Design review of a minibinder against 6-carboxy-5,6,7,8-tetrahydropterin synthase

The target was 6-carboxy-5,6,7,8-tetrahydropterin synthase from Verrucomicrobiota.

Target sequence: MFTVTKEFRFEAAHALPHLPEGHKCRRLHGHSYKFRVEVDGELDERGFVIDYAEISAEVNPIVDYLDHKNLNDLFDFHTSAENLAKWIFDELSKTLAVSRIVLFETANTSVIYPAR

Starting binder sequence: GRELSANEALTEILAAGSRIYRLYRRNGSPRLKKALEELKALEAEMEGEFYFDFENVQDFEDEDDEEELIRRNREYVRQYRRALQ

All structures, and all gains, losses and ties in binding, were computed estimates rather than measurements.

The first design, S18N, was predicted to enhance affinity over the starting binder. In the binder's first helix, S18 had only grazed target S32, whereas the longer asparagine lightly touched target E11, G30 and H31 as well. That wider reach may have outweighed the loss of binder L14's contact with target A13 and binder R19's salt bridge to target E11. This design became the incumbent, the best so far and the basis for further changes.

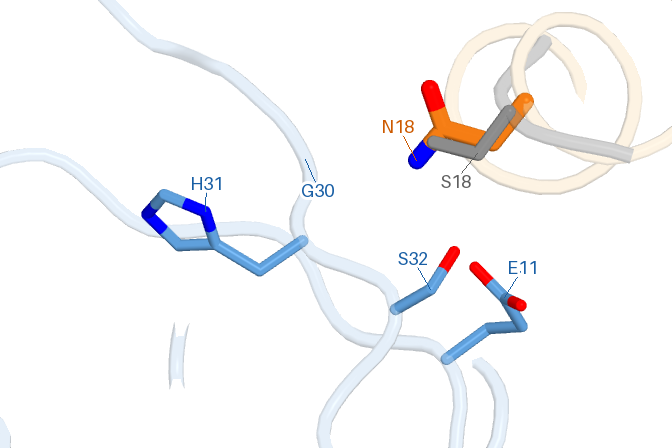
S18N is shown with the old side chain in gray, the new one in orange, and target E11, G30, H31 and S32 in blue. Throughout, dashed lines are the polar contacts of just the one model drawn; the description keeps to bonds found in a majority of the models.

The design pairing T11Y with G48W was predicted to bind far less strongly than the incumbent. T11, in the first helix, had rested against target K69, and loop residue G48 had brushed target R27. The variant could not be placed reliably on the target, so its contacts offered no explanation. Neither change was kept.

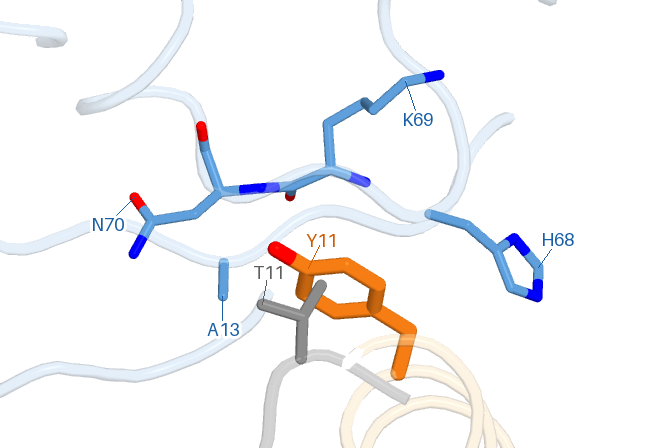
T11Y is shown with target A13, H68, K69 and N70.

After N7Y, the binder showed a large loss in predicted affinity relative to the incumbent. At this first-helix position, tyrosine preserved asparagine's hydrogen bonds to target N70 and D73 and added packing against them. Binder R19 also recovered its salt bridge to target E11. These apparent gains did not explain the result, and N7 stayed.

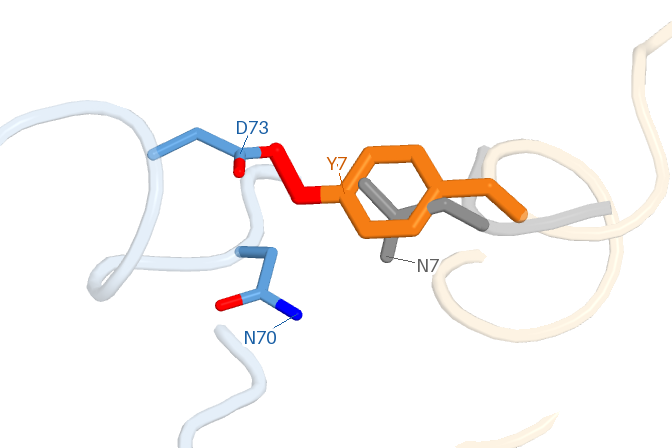
N7Y is shown with target N70 and D73.

Against the incumbent, T11V with Q58P was predicted to make a better binder. Valine replaced threonine's hydroxyl with a methyl group and extended the packing from target K69 to H68 and N70. In the binder's loop, Q58 had hydrogen-bonded to the backbone of target S32 and F104, while proline gave up those bonds and lay against target S32 and A107. Compact nonpolar packing or a stiffer loop may have helped, but neither change was tested alone. Both were carried forward.

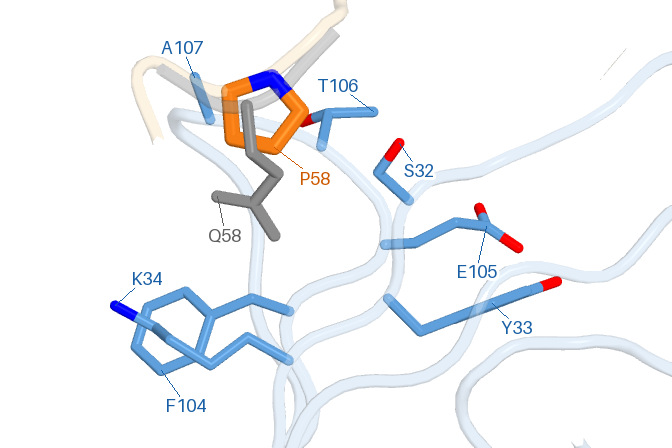
Q58P is shown with target S32, F104, T106, A107 and their neighbours.

In the design combining V11N, A15R, N18L and F60W, the binder's modelled hold on the target was far weaker. N11 retained contact with target N70 but lost H68 and K69. R15, in the first helix, added a salt bridge to target E11 and a hydrogen bond to target H68. L18 lay against target G30 and H31, and loop residue W60 covered target R9, S32 and K34 as phenylalanine had. Reduced packing at binder position 11 may have contributed, along with the loss of binder N7's hydrogen bond to target N70. The incumbent stood.

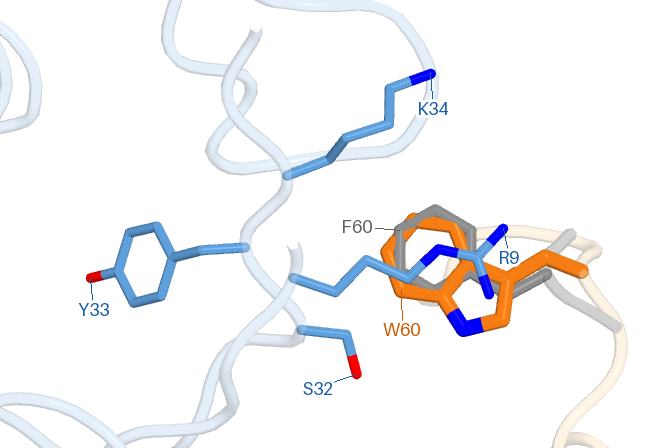
F60W is shown with target R9, S32, Y33 and K34.

The design with R22L, E49L, Y51S and F60D was predicted to lower affinity sharply. In the first helix, L22 lost arginine's salt bridge to target E11 and hydrogen bond to target S32. In the loop, S51 kept the backbone hydrogen bond with target L28 but lost the ring's contacts with target K24, C25, R27 and H29. L49 remained peripheral, and D60 exchanged packing against target S32 and K34 for a salt bridge to target R9. Stripping away so much side-chain contact probably outweighed the gains, and the set was dropped.

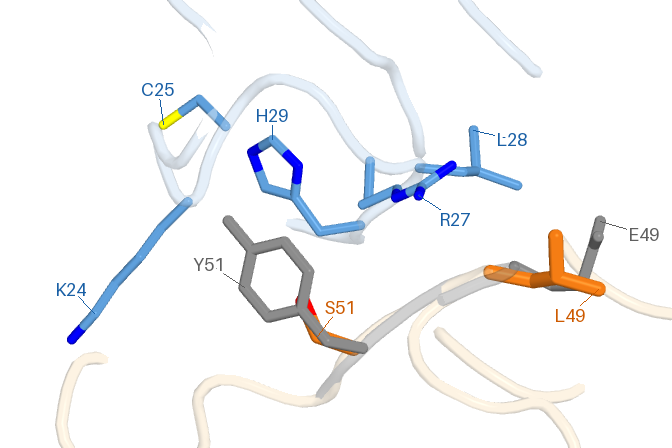
Y51S and E49L are shown with target K24, C25, R27, L28 and H29.

With N18Q and G48D, the binder was expected to bind much less strongly than the incumbent. Glutamine turned asparagine's light touch into packing against target G30 and H31 and a hydrogen bond to the G30 backbone. D48, like glycine, only skimmed target R27 and formed no salt bridge. The contacts left the loss unexplained, and neither change survived.

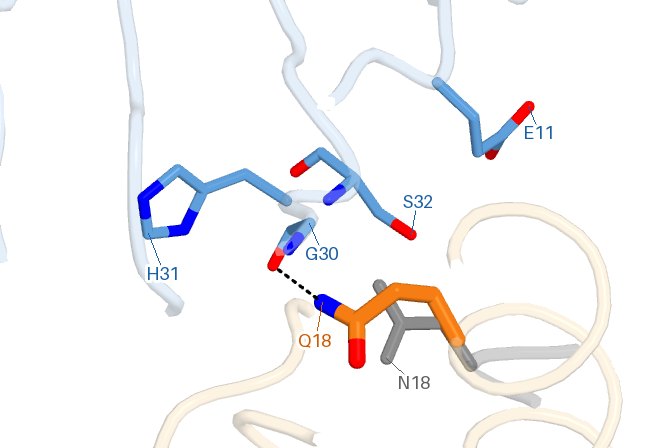
N18Q is shown with target E11, G30, H31 and S32.

After V11T, I13P, L42F and P58M, computed affinity fell far below the incumbent's. T11 lost valine's contact with target H68, while M58 spread across target Y33, K34, F104, T106 and A107. Binder positions 13 and 42, in the first and second helices, made no lasting target contact before or after. Proline interrupts helical hydrogen bonding and phenylalanine needs more room than leucine, so strain in the binder's own fold was a plausible cause. The changes were discarded.

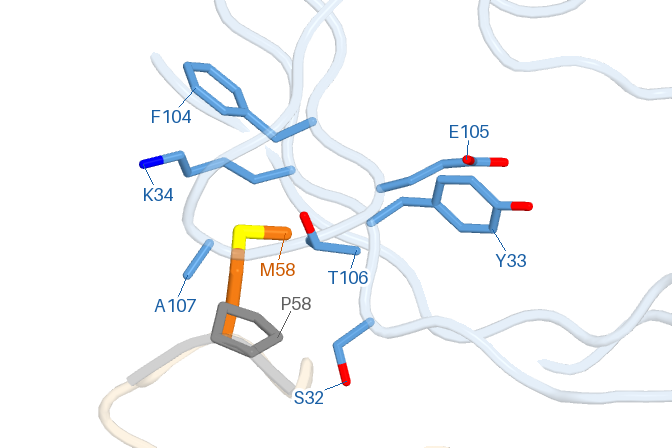
P58M is shown with target Y33, K34, F104, T106, A107 and their neighbours.

Against the incumbent, A15I, E49K, F60M and R72E together were predicted to improve binding. Alanine had touched only target E11, whereas isoleucine also reached target H68. M60 kept contact with target R9 and S32 but released K34, K49 grazed target R27 and L28, and position 72 in the binder's third helix stayed off the interface. Binder V11 now met target A13, and binder N18 hydrogen-bonded to the backbone of target G30, although binder R19 came near the similarly charged target R9. A better-seated first helix may explain the gain, but no single change could be credited. All four entered the incumbent.

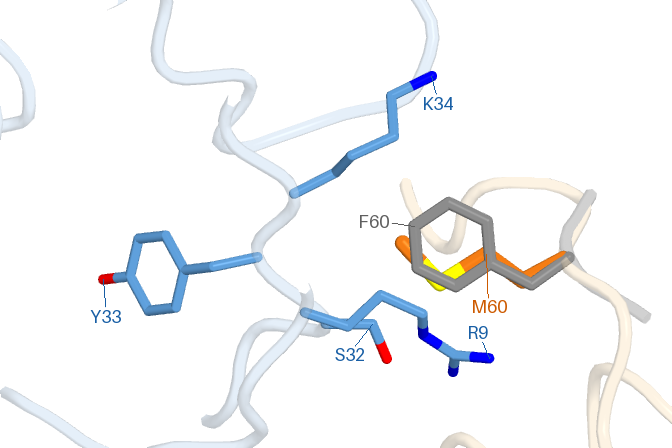
F60M is shown with target R9, S32, Y33 and K34.

In the G48I design, the binder's predicted hold was weaker. Glycine had brushed target R27, while isoleucine leaned on target L28, and binder F50 lost its own contact with that leucine. Binder K49 and Y51 gained hydrogen bonds to the target's backbone, suggesting that the added side chain rearranged the loop at a net cost. G48 was retained.

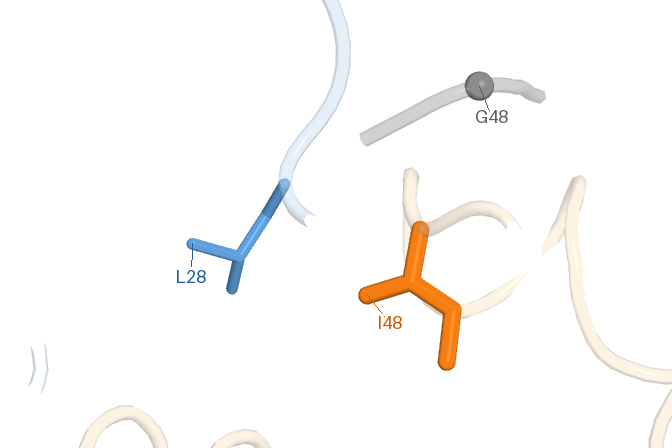
G48I is shown with target L28, with the old binder laid onto the new pose.

The design with I15M, R22K, M60F and D62E was computed to be strongly affinity-lowering. M15 added contact with target A12, and F60 traded target S32 for K34. Lysine kept the positive charge at binder position 22 but not arginine's bonds to target E11 and S32. Loop residue E62 preserved the salt bridge to target R9 while bringing its negative charge near target E11. Poorer charge pairing around that glutamate may have been responsible, and the incumbent remained.

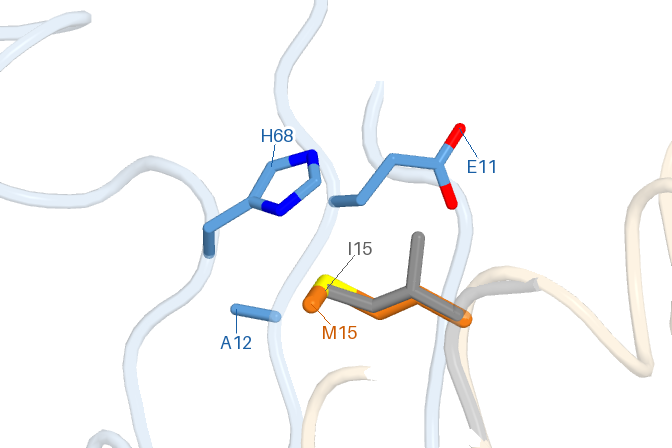
I15M is shown with target E11, A12 and H68.

The E55D design was predicted to bind about as strongly as the incumbent. The loop glutamate had only grazed target K24, and the shorter aspartate made no persistent contact, so there was apparently little to lose. The change was not adopted.

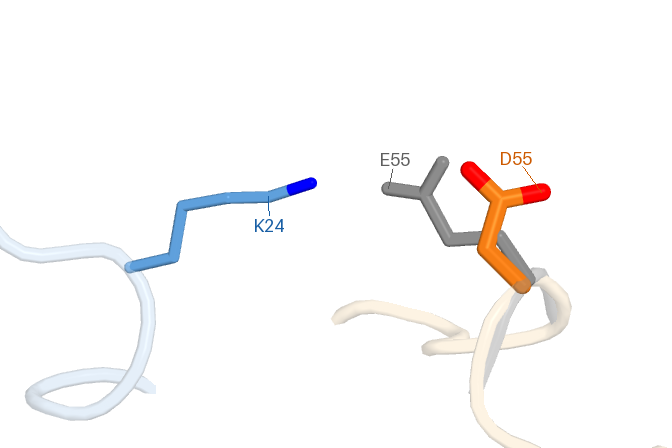
E55D is shown with target K24.

After I15L, G48W, K49V and Y51W, the binder showed a loss in modelled affinity. L15 added contact with target A12, W48 merely brushed target R27, and V49 formed a backbone hydrogen bond with target L28. W51 preserved most of tyrosine's interactions and bonded to the backbone of target K24, but lost target C25. Binder D53's salt bridge to target K24 also disappeared. The larger ring may have fitted less well, though its effect was not isolated. None of these changes was kept.

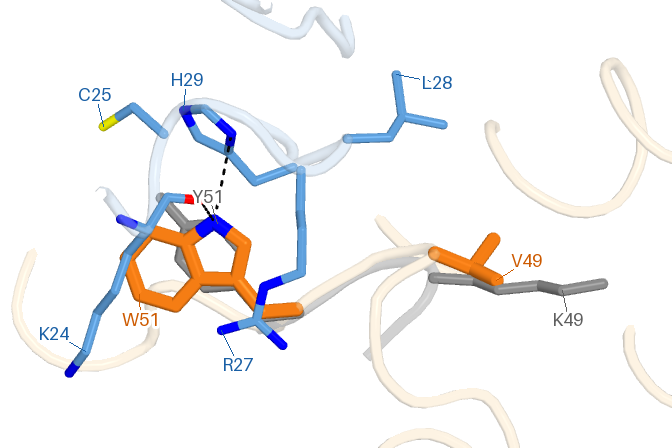
Y51W and K49V are shown with target K24, C25, R27, L28 and H29.

Against the incumbent, V11P with E55R was predicted to leave a poorer binder. Valine's packing against target A13, H68, K69 and N70 dwindled to glancing contact, and binder N7 lost its hydrogen bonds to target N70 and D73. R55 found no stable partner. Proline may have distorted this stretch of helix, and the pair was set aside.

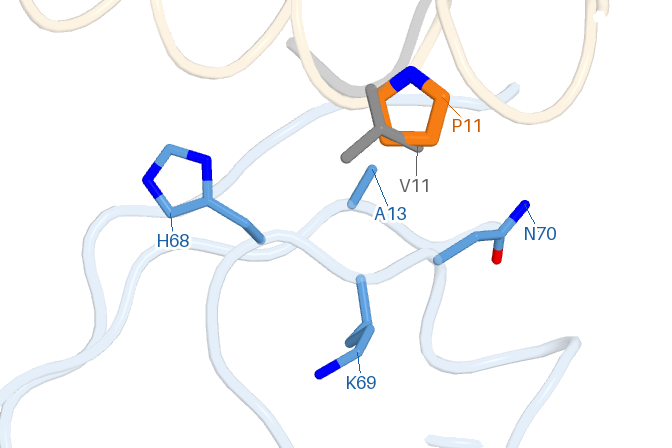
V11P is shown with target A13, H68, K69 and N70.

In the design with E12D, R22Y, G48L and N56D, the computed hold on the target was much weaker. D12, in the first helix, kept its hydrogen bond to target H68 but lost the packing there and sat near the negative charge of target E11. Y22 and L48 made no lasting contact, while loop residue D56 moved from target T106 to H31 and S32. The binder shifted on the target, with N7 and V11 both losing target N70. Charge repulsion and the loss of arginine's bonds may both have contributed. The incumbent was unchanged.

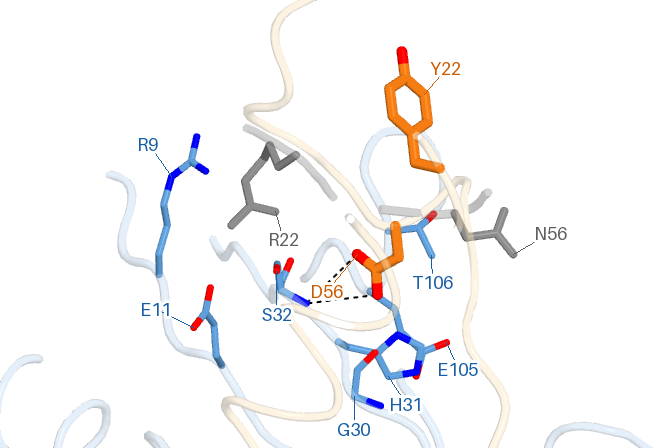
N56D and R22Y are shown with target R9, E11, H31, S32, T106 and their neighbours.

The combination of V11Y, E12D, I15L and F50H was predicted to reduce affinity greatly. In the incumbent, V11, E12 and I15 had all touched target H68, and F50 had rested on target L28. No dependable bound arrangement emerged for the variant, which was dropped. The earlier design with tyrosine at binder position 11 had behaved likewise, hinting at too little room for the ring, although both designs carried other changes.

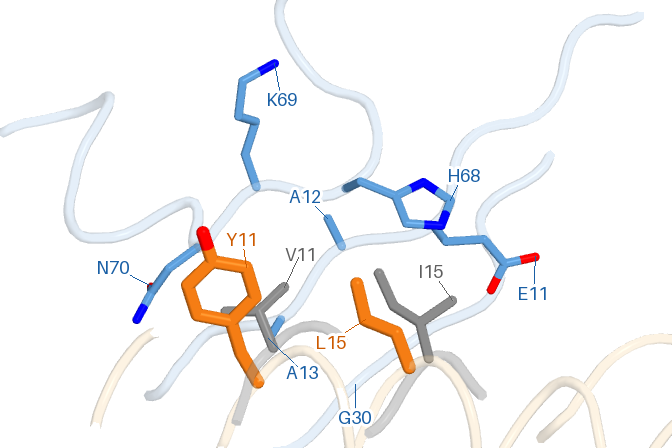
V11Y and I15L are shown with target E11, A13, H68, K69, N70 and nearby residues.

With L14R and N18H, the binder was expected to bind far less strongly than the incumbent. L14, in the first helix, had nestled against target L28 and H29, and N18 had bonded to the backbone of target G30. The variant's placement was too uncertain to define new contacts, so a penalty for burying arginine's charge was only a possibility. Both changes were rejected.

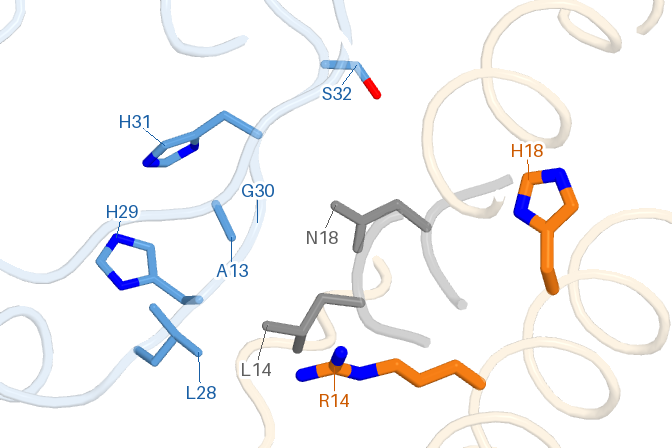
L14R and N18H are shown with target A13 and L28 through S32, with the variant laid onto the earlier design's pose.

After I15N and D62E, the binder showed a large drop in predicted affinity. N15 still touched target E11 but replaced packing against target H68 with a hydrogen bond, and E62 lost aspartate's salt bridge to target R9. Binder N18's bond to target G30 and binder R19's salt bridge to target E11 also vanished. The new hydrogen bond apparently could not repay these losses, and the incumbent stood.

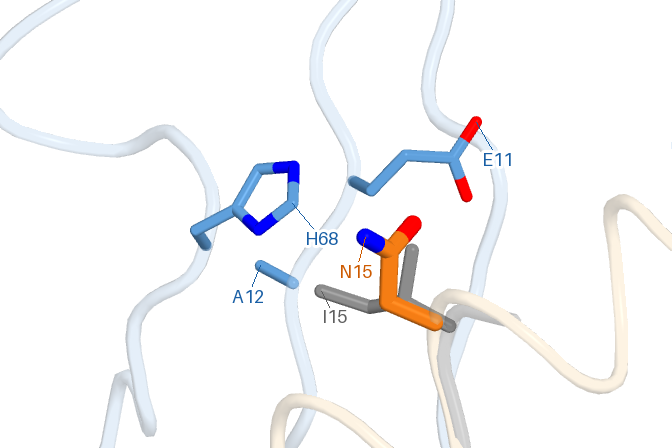
I15N is shown with target E11, A12 and H68.

Against the incumbent, I15V, N18D, D53P and M60R were predicted to give a much poorer binder. V15 added contact with target A12, and D18 moved its hydrogen bonding from target G30 to S32. In the loop, P53 exchanged the salt bridge to target K24 for packing against target H29, while R60 left target S32 and paired with target E11. Binder N7 lost its bonds to target N70 and D73. The lost polar contacts may have mattered more than the new ones, and the set was not kept.

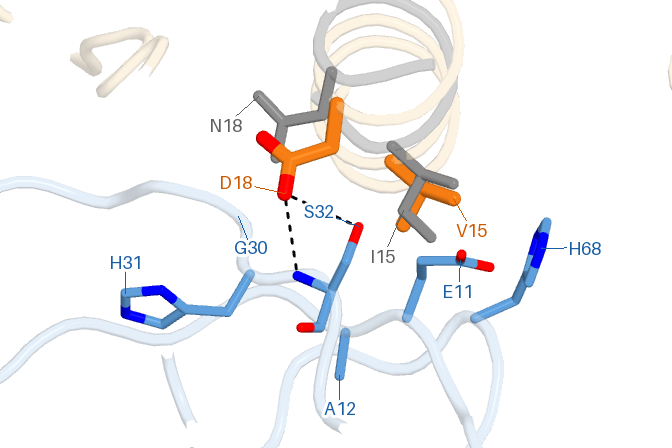
I15V and N18D are shown with target E11, A12, G30, H31, S32 and H68.

The best design overall carried T11V, A15I, S18N, E49K, Q58P, F60M and R72E. It was predicted to bind far better than the starting binder, with a confidently modelled interface.

Final binder sequence: GRELSANEALVEILIAGNRIYRLYRRNGSPRLKKALEELKALEAEMEGKFYFDFENVPDMEDEDDEEELIRENREYVRQYRRALQ

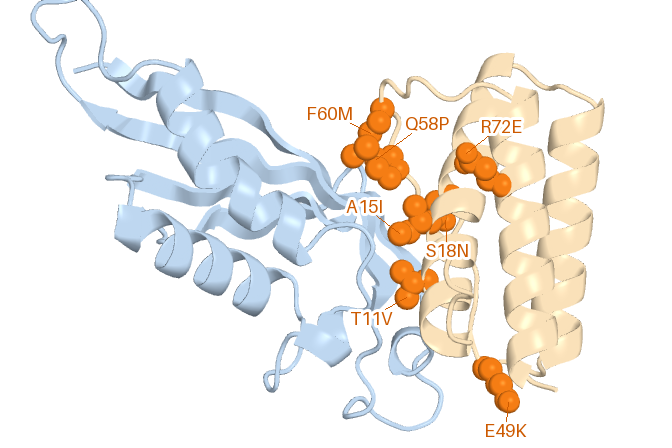
The final complex is shown with the target in pale blue, the binder in pale orange, and the side chains that differ from the start as orange spheres.

For this target, the predictions favored a first helix with modest nonpolar side chains flanked by polar ones. Binder V11 and I15 sat around target H68, and binder L10 and L14 met target L28. Asparagine was preferred at binder position 7, facing target N70 and D73, and at position 18, beside target G30, with a single-change design supporting each. Binder E12 bonded to target H68, while binder R19 and R22 paired with target E11. Every design replacing R22 was predicted to bind far worse, though always with other changes present.

In the binder's loop, the predictions favored glycine at 48 and the aromatic F50 and Y51 against the target stretch from K24 to H29. The best design also had aspartates at 53 and 62 facing target K24 and R9, with P58 and M60 resting by target S32. The predictions argued against tyrosine at binder position 7 and isoleucine at 48. Less directly, through combined changes, they disfavored proline in the first helix, a bulky ring at 11, polar or charged residues at 14 and 15, and removal of the ring at 51. Added contacts were often no sign of better predicted binding, particularly when established ones were lost in exchange.